User: The target is a PASTA domain-containing protein from Streptomyces: MSDAEKNEPLPRMSKDKAESWAAHWAGSMARTAEAKLVAGDEKATFTDCLGKGGESADDGRFTLRYSVKAVLPKDRQADGIRAIKDELQKQGFEIQGYRSDPAVKPVNLVDARHPKDRQAVTAEDLDDTSILLVVRTPCLLPPDAEQQEF

The starting nanobody, numbered sequentially, is: EVQLQASGGGLVQAGGSLRLSCAASGRTFDINTMAWFRQAPGKEREFVTAIDWDGDSTSYTDSVKGRFTISRDNAKNTVYLEMNSLKPEDTAVYYCATVFEFPFDAERLPSRKYYWGQGTQVTVSS

Computed backbone of the complex, before any changes:
Amino acid sequence: MSDAEKNEPLPRMSKDKAESWAAHWAGSMARTAEAKLVAGDEKATFTDCLGKGGESADDGRFTLRYSVKAVLPKDRQADGIRAIKDELQKQGFEIQGYRSDPAVKPVNLVDARHPKDRQAVTAEDLDDTSILLVVRTPCLLPPDAEQQEF
Amino acid sequence: EVQLQASGGGLVQAGGSLRLSCAASGRTFDINTMAWFRQAPGKEREFVTAIDWDGDSTSYTDSVKGRFTISRDNAKNTVYLEMNSLKPEDTAVYYCATVFEFPFDAERLPSRKYYWGQGTQVTVSS
């Protein structure tokens, strides 16, 4: 986080709502790619929001990393991940990385971040039958937390 | 590209009701904040109401609170505006619009940069 970002008011959201939002976003990416989410594969990891030097505040702020597998045959993976890239651009995301290159693994990858809301998403090949969708929230405070300064 | 089509406008007597709808086509659309704006002749476009991606949070401009209700049906990619107790001052072209907004922030919604649909005319006679 930049110094200005560390001390501005953080957006507030419960962990449950953050997970629901991330699941909704993963579903939207899957539909865009014409991929089917694998039920029961969802993984949610909550971690502290760290400053650039690894500092943590003691106020309960967190980021969520949410991941889920989606079924998409190998011959459709390039088109599916390109469709996700195109939709992310339309929604105002900056594409941080994009690849469709058989010489590199994963062959197909998009990594994007929204510049104002600081959400990040990734979609990439996982194996010959599936892709991995990842949603990362910006730094959030629980609704009742008192925000501390770094 | 996403296309937004507002419909349901018309001429109505003061005190009457209308229901506007706005359908998205060409793209998946259920991930965005949806909003209604309106523009009366000779005036700037003004914010009316918005609804969060899951329908959990809404915001209304003061002049419509208690009279207008926003809702959404994500299975149909459609947002609705129920307008009751209409007044001549509500006469305007009504536009639906979308923006990515996370998290939902009622103070920032009126000033966000939206993607706009086609408008529908609402005329309220006295």
């Amino acid at each position: 986080m930049s110094d200005a970002e560390k001390n501005e008011p953080l957006p507030r959201m419960s962990k449950d709502k953050a997970e629901s939002w991330a699941a909704h976003w993963a579903g939207s990416m899957a539909r865009t790619a014409e991929a089917k989410l694998v039920a029961g594969d969802e993984k949610a990891t909550f971690t502290d929001c760290l400053g650039k030097g690894g500092e943590s505040a003691d106020d309960g702020r967190f980021t969520l990393r949410y991941s889920v597998k989606a079924v998409l045959p190998k011959d459709r993976q390039a088109d599916g991940i390109r469709a996700i890239k195109d939709e992310l651009q339309k929604q105002g995301f900056e594409i941080q990385g994009y690849r469709s290159d058989p010489a590199v693994k994963p062959v197909n990858l998009v990594d994007a971040r929204h510049p104002k809301d600081r959400q990040a998403v990734t979609a990439e090949d996982l194996d010959d039958t599936s892709i991995l969708l990842v949603v990362r929230t910006p730094c959030l405070l629980p609704p009742d937390a008192e925000q501390q300064e770094f | 590209e996403v296309q937004l089509q507002a419909s349901g406008g018309g001429l109505v007597q003061a005190g009457g009701s209308l229901r506007l709808s706005c359908a998205a086509s060409g793209r998946t659309f259920d991930i965005n904040t949806m909003a209604w704006f309106r523009q009366a002749p000779g005036k700037e476009r003004e914010f009316v109401t918005a609804i969060d991606w899951d329908g959990d949070s809404t915001s209304y401009t003061d002049s419509v609170k208690g009279r207008f209700t926003i809702s959404r049906d994500n299975a149909k990619n459609t947002v609705y505006l129920e307008m009751n107790s209409l007044k001549p001052e509500d006469t305007a072209v009504y536009y639906c619009a979308t923006v990515f907004e996370f998290p939902f922030d009622a103070e920032r919604l009126p000033s966000r940069k939206y993607y706009w649909g086609q408008g529908t005319q609402v005329t309220v006679s006295s």

Expert: All structures and binding outcomes here are computed, not measured.

User: What is the verdict on the binder mutation E101L: a help, a hindrance, or neither?

Expert: A predicted hindrance, so the starting design remains the reference. E101, in CDR3, lies near the target's like-charged D117. Leucine removes that charge, but the variant cannot be placed reliably on the target. A greasy side chain may suit this spot poorly.

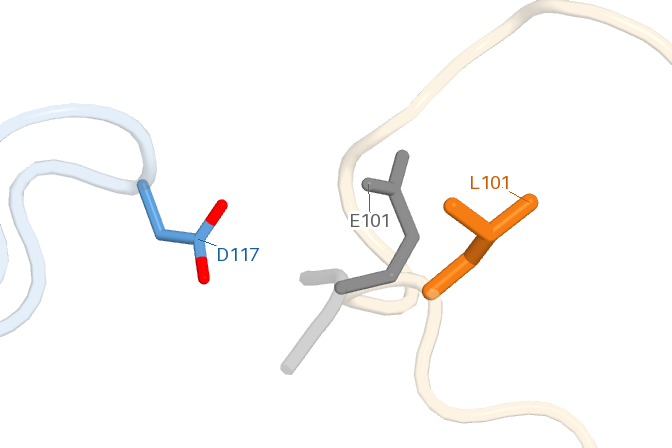
E101L beside the target's D117, with the old side chain gray, the new one orange and target residues blue. The close-ups each come from a single predicted structure, whose polar contacts are dashed; a bond that most other predictions lack is treated as absent in the text.

User: Is F102H tolerated without loss of predicted affinity?

Expert: No, predicted affinity is lost. F102, in CDR3, rests against the target's M13, W21, T137, P138 and L140. Histidine leaves the binding mode uncertain, perhaps because it is too polar for this largely hydrophobic patch.

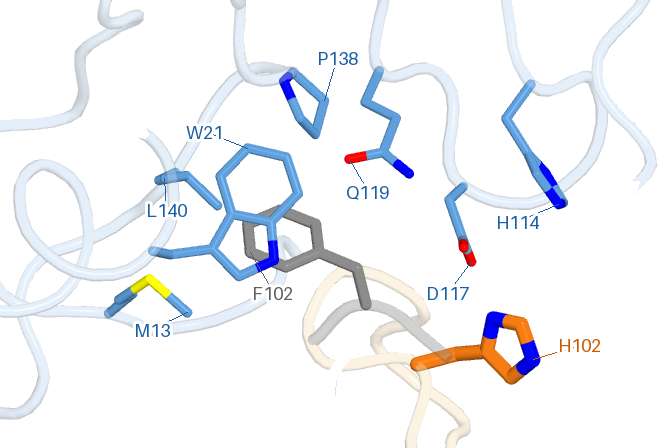
F102H with target residues including M13, W21 and L140.

User: Is E101Q harmful or helpful?

Expert: Helpful, the predictions suggest, and it joins the reference. Glutamine only grazes the target's D117 and no longer repels it. Since leucine fares worse, the likely benefit is losing the charge while staying polar.

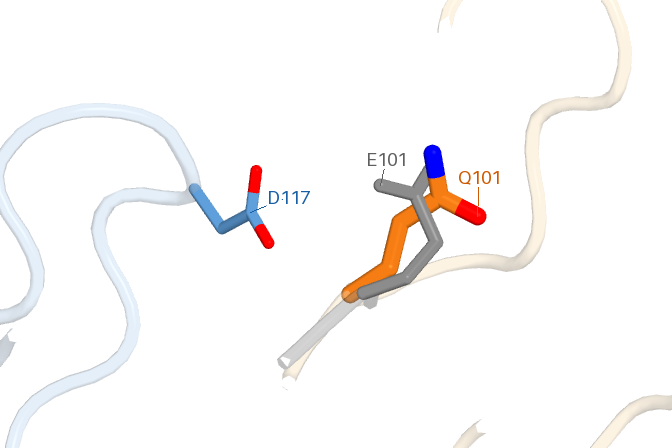
E101Q beside the target's D117.

User: Does F100W improve predicted binding, or is it a liability?

Expert: It's a predicted liability. F100, in CDR3, nestles among the target's W21, W25, F93, H114, D117 and Q119. With tryptophan no dependable pose emerges, possibly because the larger ring lacks room.

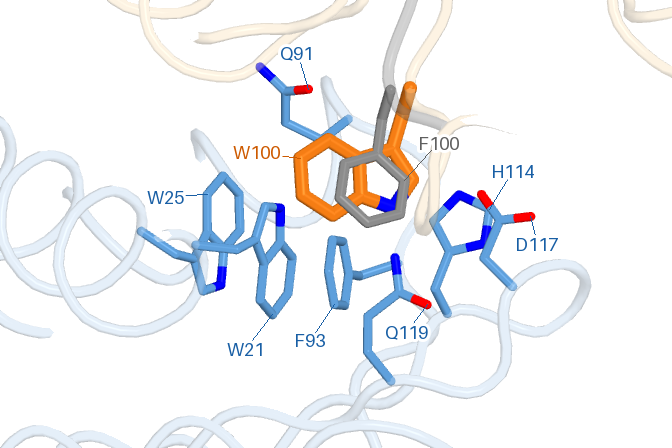
F100W with target residues including W21, W25, F93 and H114.

User: Is the R27I variant predicted to bind less well than the reference?

Expert: No, better binding is predicted, and the mutation is kept. R27, in CDR1, only brushes the target's R31 and E87, whereas isoleucine lies against its Q91. The binder also gains hydrogen bonds from the G26 backbone to the target's K90, and from the T28 backbone and side chain to its E87. The loop seems to settle better against this helix.

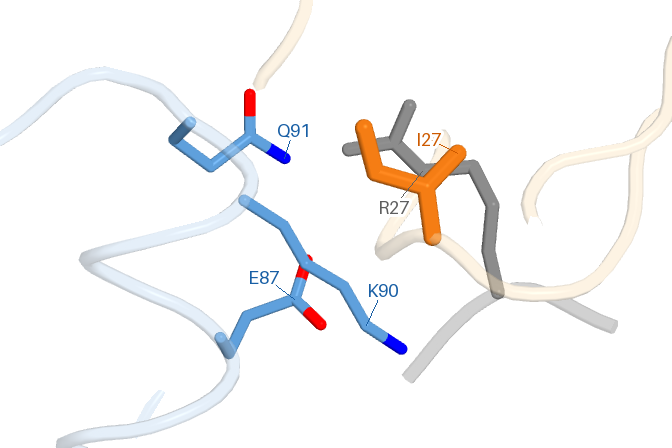
R27I near the target's E87, K90 and Q91, with the old binder overlaid on the new pose.

User: Suppose F100Q were present. Would this be expected to become a poorer binder?

Expert: No, a far better one by prediction, and it becomes the reference. Glutamine gives up the ring's contacts with the target's W21 and F93, keeps those with W25, Q91 and H114, and adds a hydrogen bond to Q91. Despite the aromatic surroundings, a polar partner for Q91 appears more valuable than bulk.

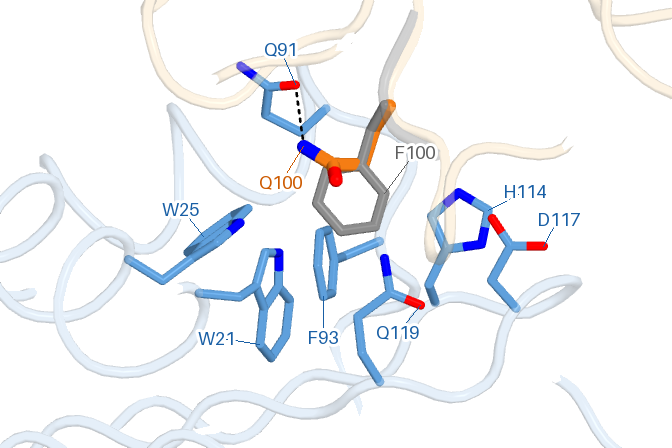
F100Q with target residues including W25, Q91 and H114.

User: Is G26S a help, a hindrance, or neither?

Expert: A hindrance in the predictions. Serine loses glycine's backbone hydrogen bond to the target's K90 and merely skims its R31. The binder's I27 leaves the target's K90 and Q91, and T28 loses its backbone bond to E87. New contacts with the target's H24, S28 and R31 apparently don't compensate. CDR1 may need glycine's flexibility here.

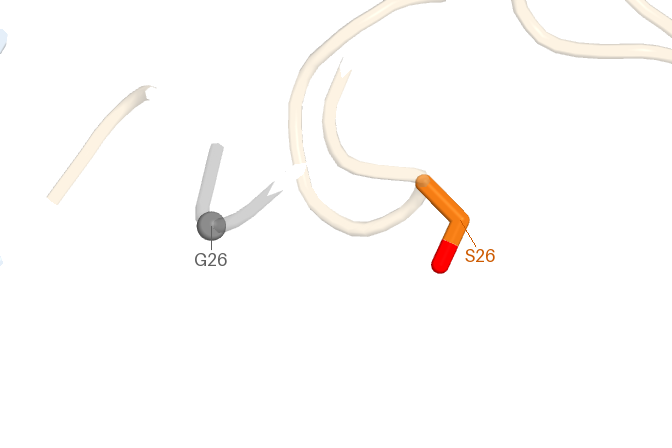
G26S with the old binder overlaid on the new pose, and no target residue near enough to show.

User: Is P110K tolerated without loss of computed affinity?

Expert: Yes, with predicted affinity about unchanged. Neither proline nor lysine at this CDR3 position makes lasting contact with the target. The reference keeps proline.

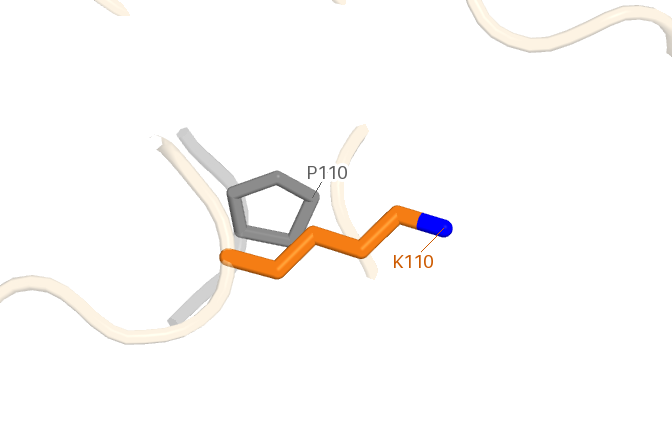
P110K, with no target residue near enough to show.

User: Is D54E harmful or helpful?

Expert: Harmful, according to the predictions. Both aspartate and glutamate at this CDR2 position form a salt bridge with the target's K17, so the contacts don't explain the loss.

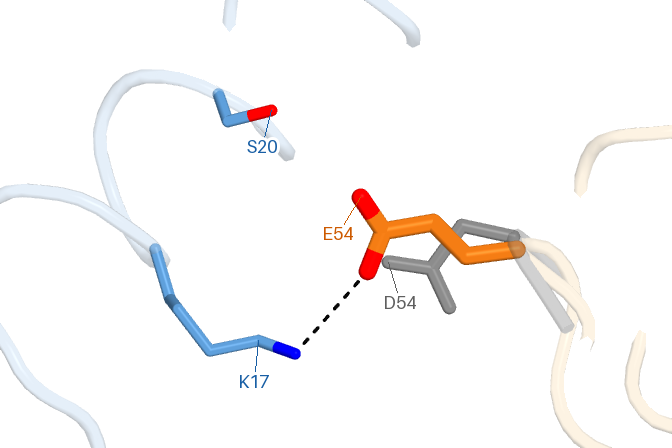
D54E near the target's K17 and S20.

User: Does F102P improve modelled binding, or is it a liability?

Expert: It's predicted to be a severe liability. In the reference, F102 covers its hydrophobic patch, touches the target's Q119 and makes a backbone hydrogen bond to its D117. The proline variant finds no convincing pose. Proline lacks both the aromatic ring and a backbone NH, and either could matter.

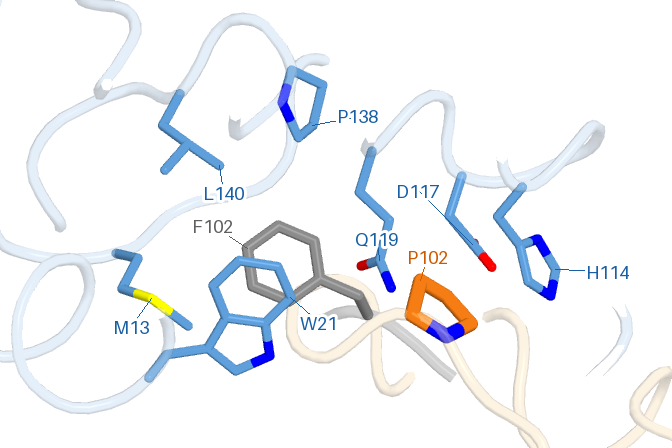
F102P with target residues including M13, W21 and D117.

User: Is the T28P variant predicted to bind less well than the reference?

Expert: Yes, weaker binding is predicted. T28 hydrogen-bonds to the target's E87 through side chain and backbone, and to its Q91 through the backbone. Proline touches both but bonds to neither, which probably explains the loss. The binder's I27 also loses its contacts and D30 its backbone bond to the target's H24, while I31 and W53 gain contacts along the target helix bearing H24.

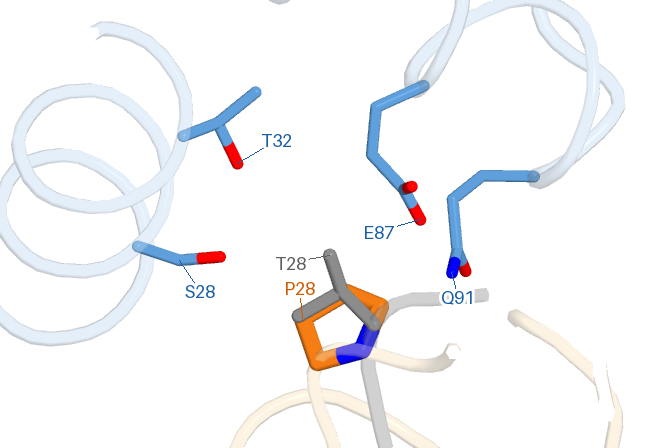
T28P with target residues including E87 and Q91.

User: Suppose F102R were present. Would predicted binding be poorer?

Expert: Yes, predicted binding is far poorer, with no trustworthy pose. Although the target's acidic D117 is nearby, arginine presumably cannot replace the ring against its M13, W21 and L140.

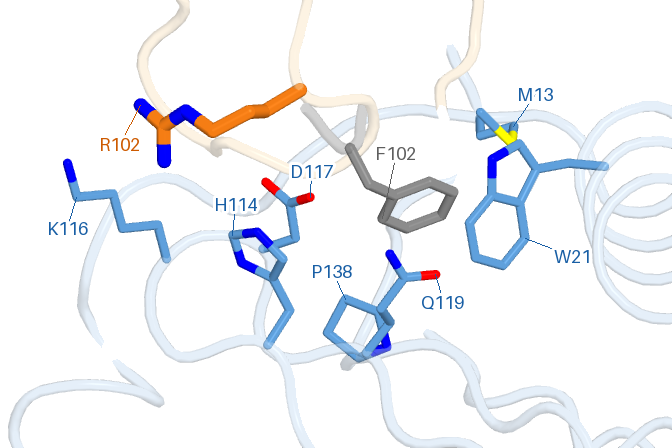
F102R with target residues including M13, W21 and D117.

User: What about N32E: help, hindrance, or neither?

Expert: A large predicted hindrance. N32, in CDR1, hydrogen-bonds to the target's Q91, while glutamate touches and bonds to its W25 instead. The binder's F29 gains contacts with the target's W25, S28 and M29, but the binder's G26 and I27 lose their hold on the target's K90 and Q91. The longer, charged side chain seems to displace the loop.

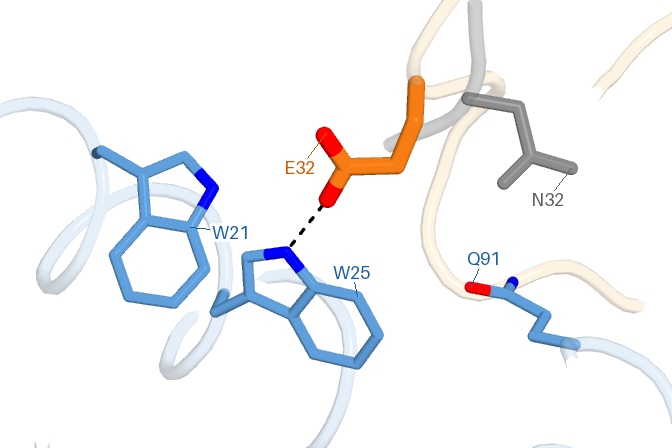
N32E near the target's W21, W25 and Q91.

User: Is F102W tolerated without loss of predicted affinity?

Expert: No, computed affinity falls. Tryptophan keeps the hydrophobic patch and the backbone bond to the target's D117, but loses its Q119. The binder's P103 gains contact with the target's M13, while Q100 loses its hydrogen bond to Q91 and R108 its salt bridge to D117. The larger ring may push CDR3 out of position.

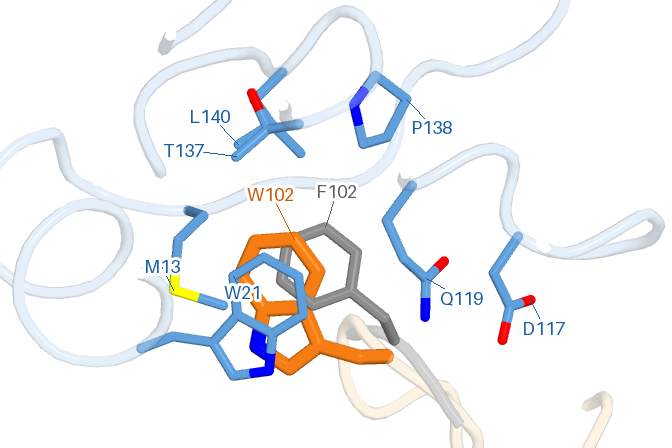
F102W with target residues including M13, W21, Q119 and L140.

User: Is Y115K harmful or helpful?

Expert: Very harmful, by prediction. Y115, in CDR3, leans on the target's K90 and hydrogen-bonds to its backbone. With lysine the pose becomes unreliable, plausibly because the ring and hydroxyl are gone and a positive charge now faces K90.

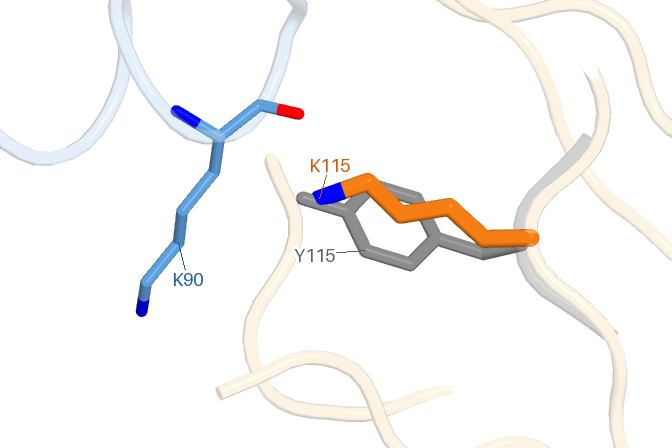
Y115K near the target's K90, with the variant overlaid on the earlier design's pose.

User: Which design is best overall?

Expert: R27I/F100Q/E101Q, which has a confidently modelled interface and is predicted to bind far better than the starting design: EVQLQASGGGLVQAGGSLRLSCAASGITFDINTMAWFRQAPGKEREFVTAIDWDGDSTSYTDSVKGRFTISRDNAKNTVYLEMNSLKPEDTAVYYCATVQQFPFDAERLPSRKYYWGQGTQVTVSS

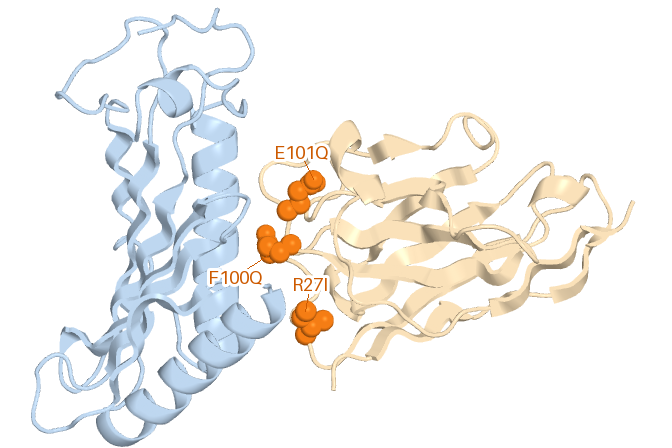
The final complex, with the target pale blue, the binder pale orange and the mutated side chains as orange spheres.

User: What does this target want from a binder?

Expert: The predictions favor a hydrogen-bonding surface against the target's E87, K90 and Q91. The binder supplies it with flexible G26, polar T28, neutral N32 and Q100, and aromatic Y115, with nonpolar I27 alongside. The target's hydrophobic patch around M13, W21 and L140 prefers phenylalanine at binder position 102 to every replacement tried. Near the target's D117, binder position 101 does best neutral and polar.

The modelled interface also pairs the binder's D54 and D56 with the target's K17, D30 with R31, and R108 and R112 with D117, while the binder's W53 rests against W21 and H24. Of these, only D54 is varied, and aspartate is favored over glutamate.

On the binder, the predictions argue against tryptophan at 100 or 102, leucine at 101, proline at 28 or 102, serine at 26, and charges such as those tried at 32, 102 and 115.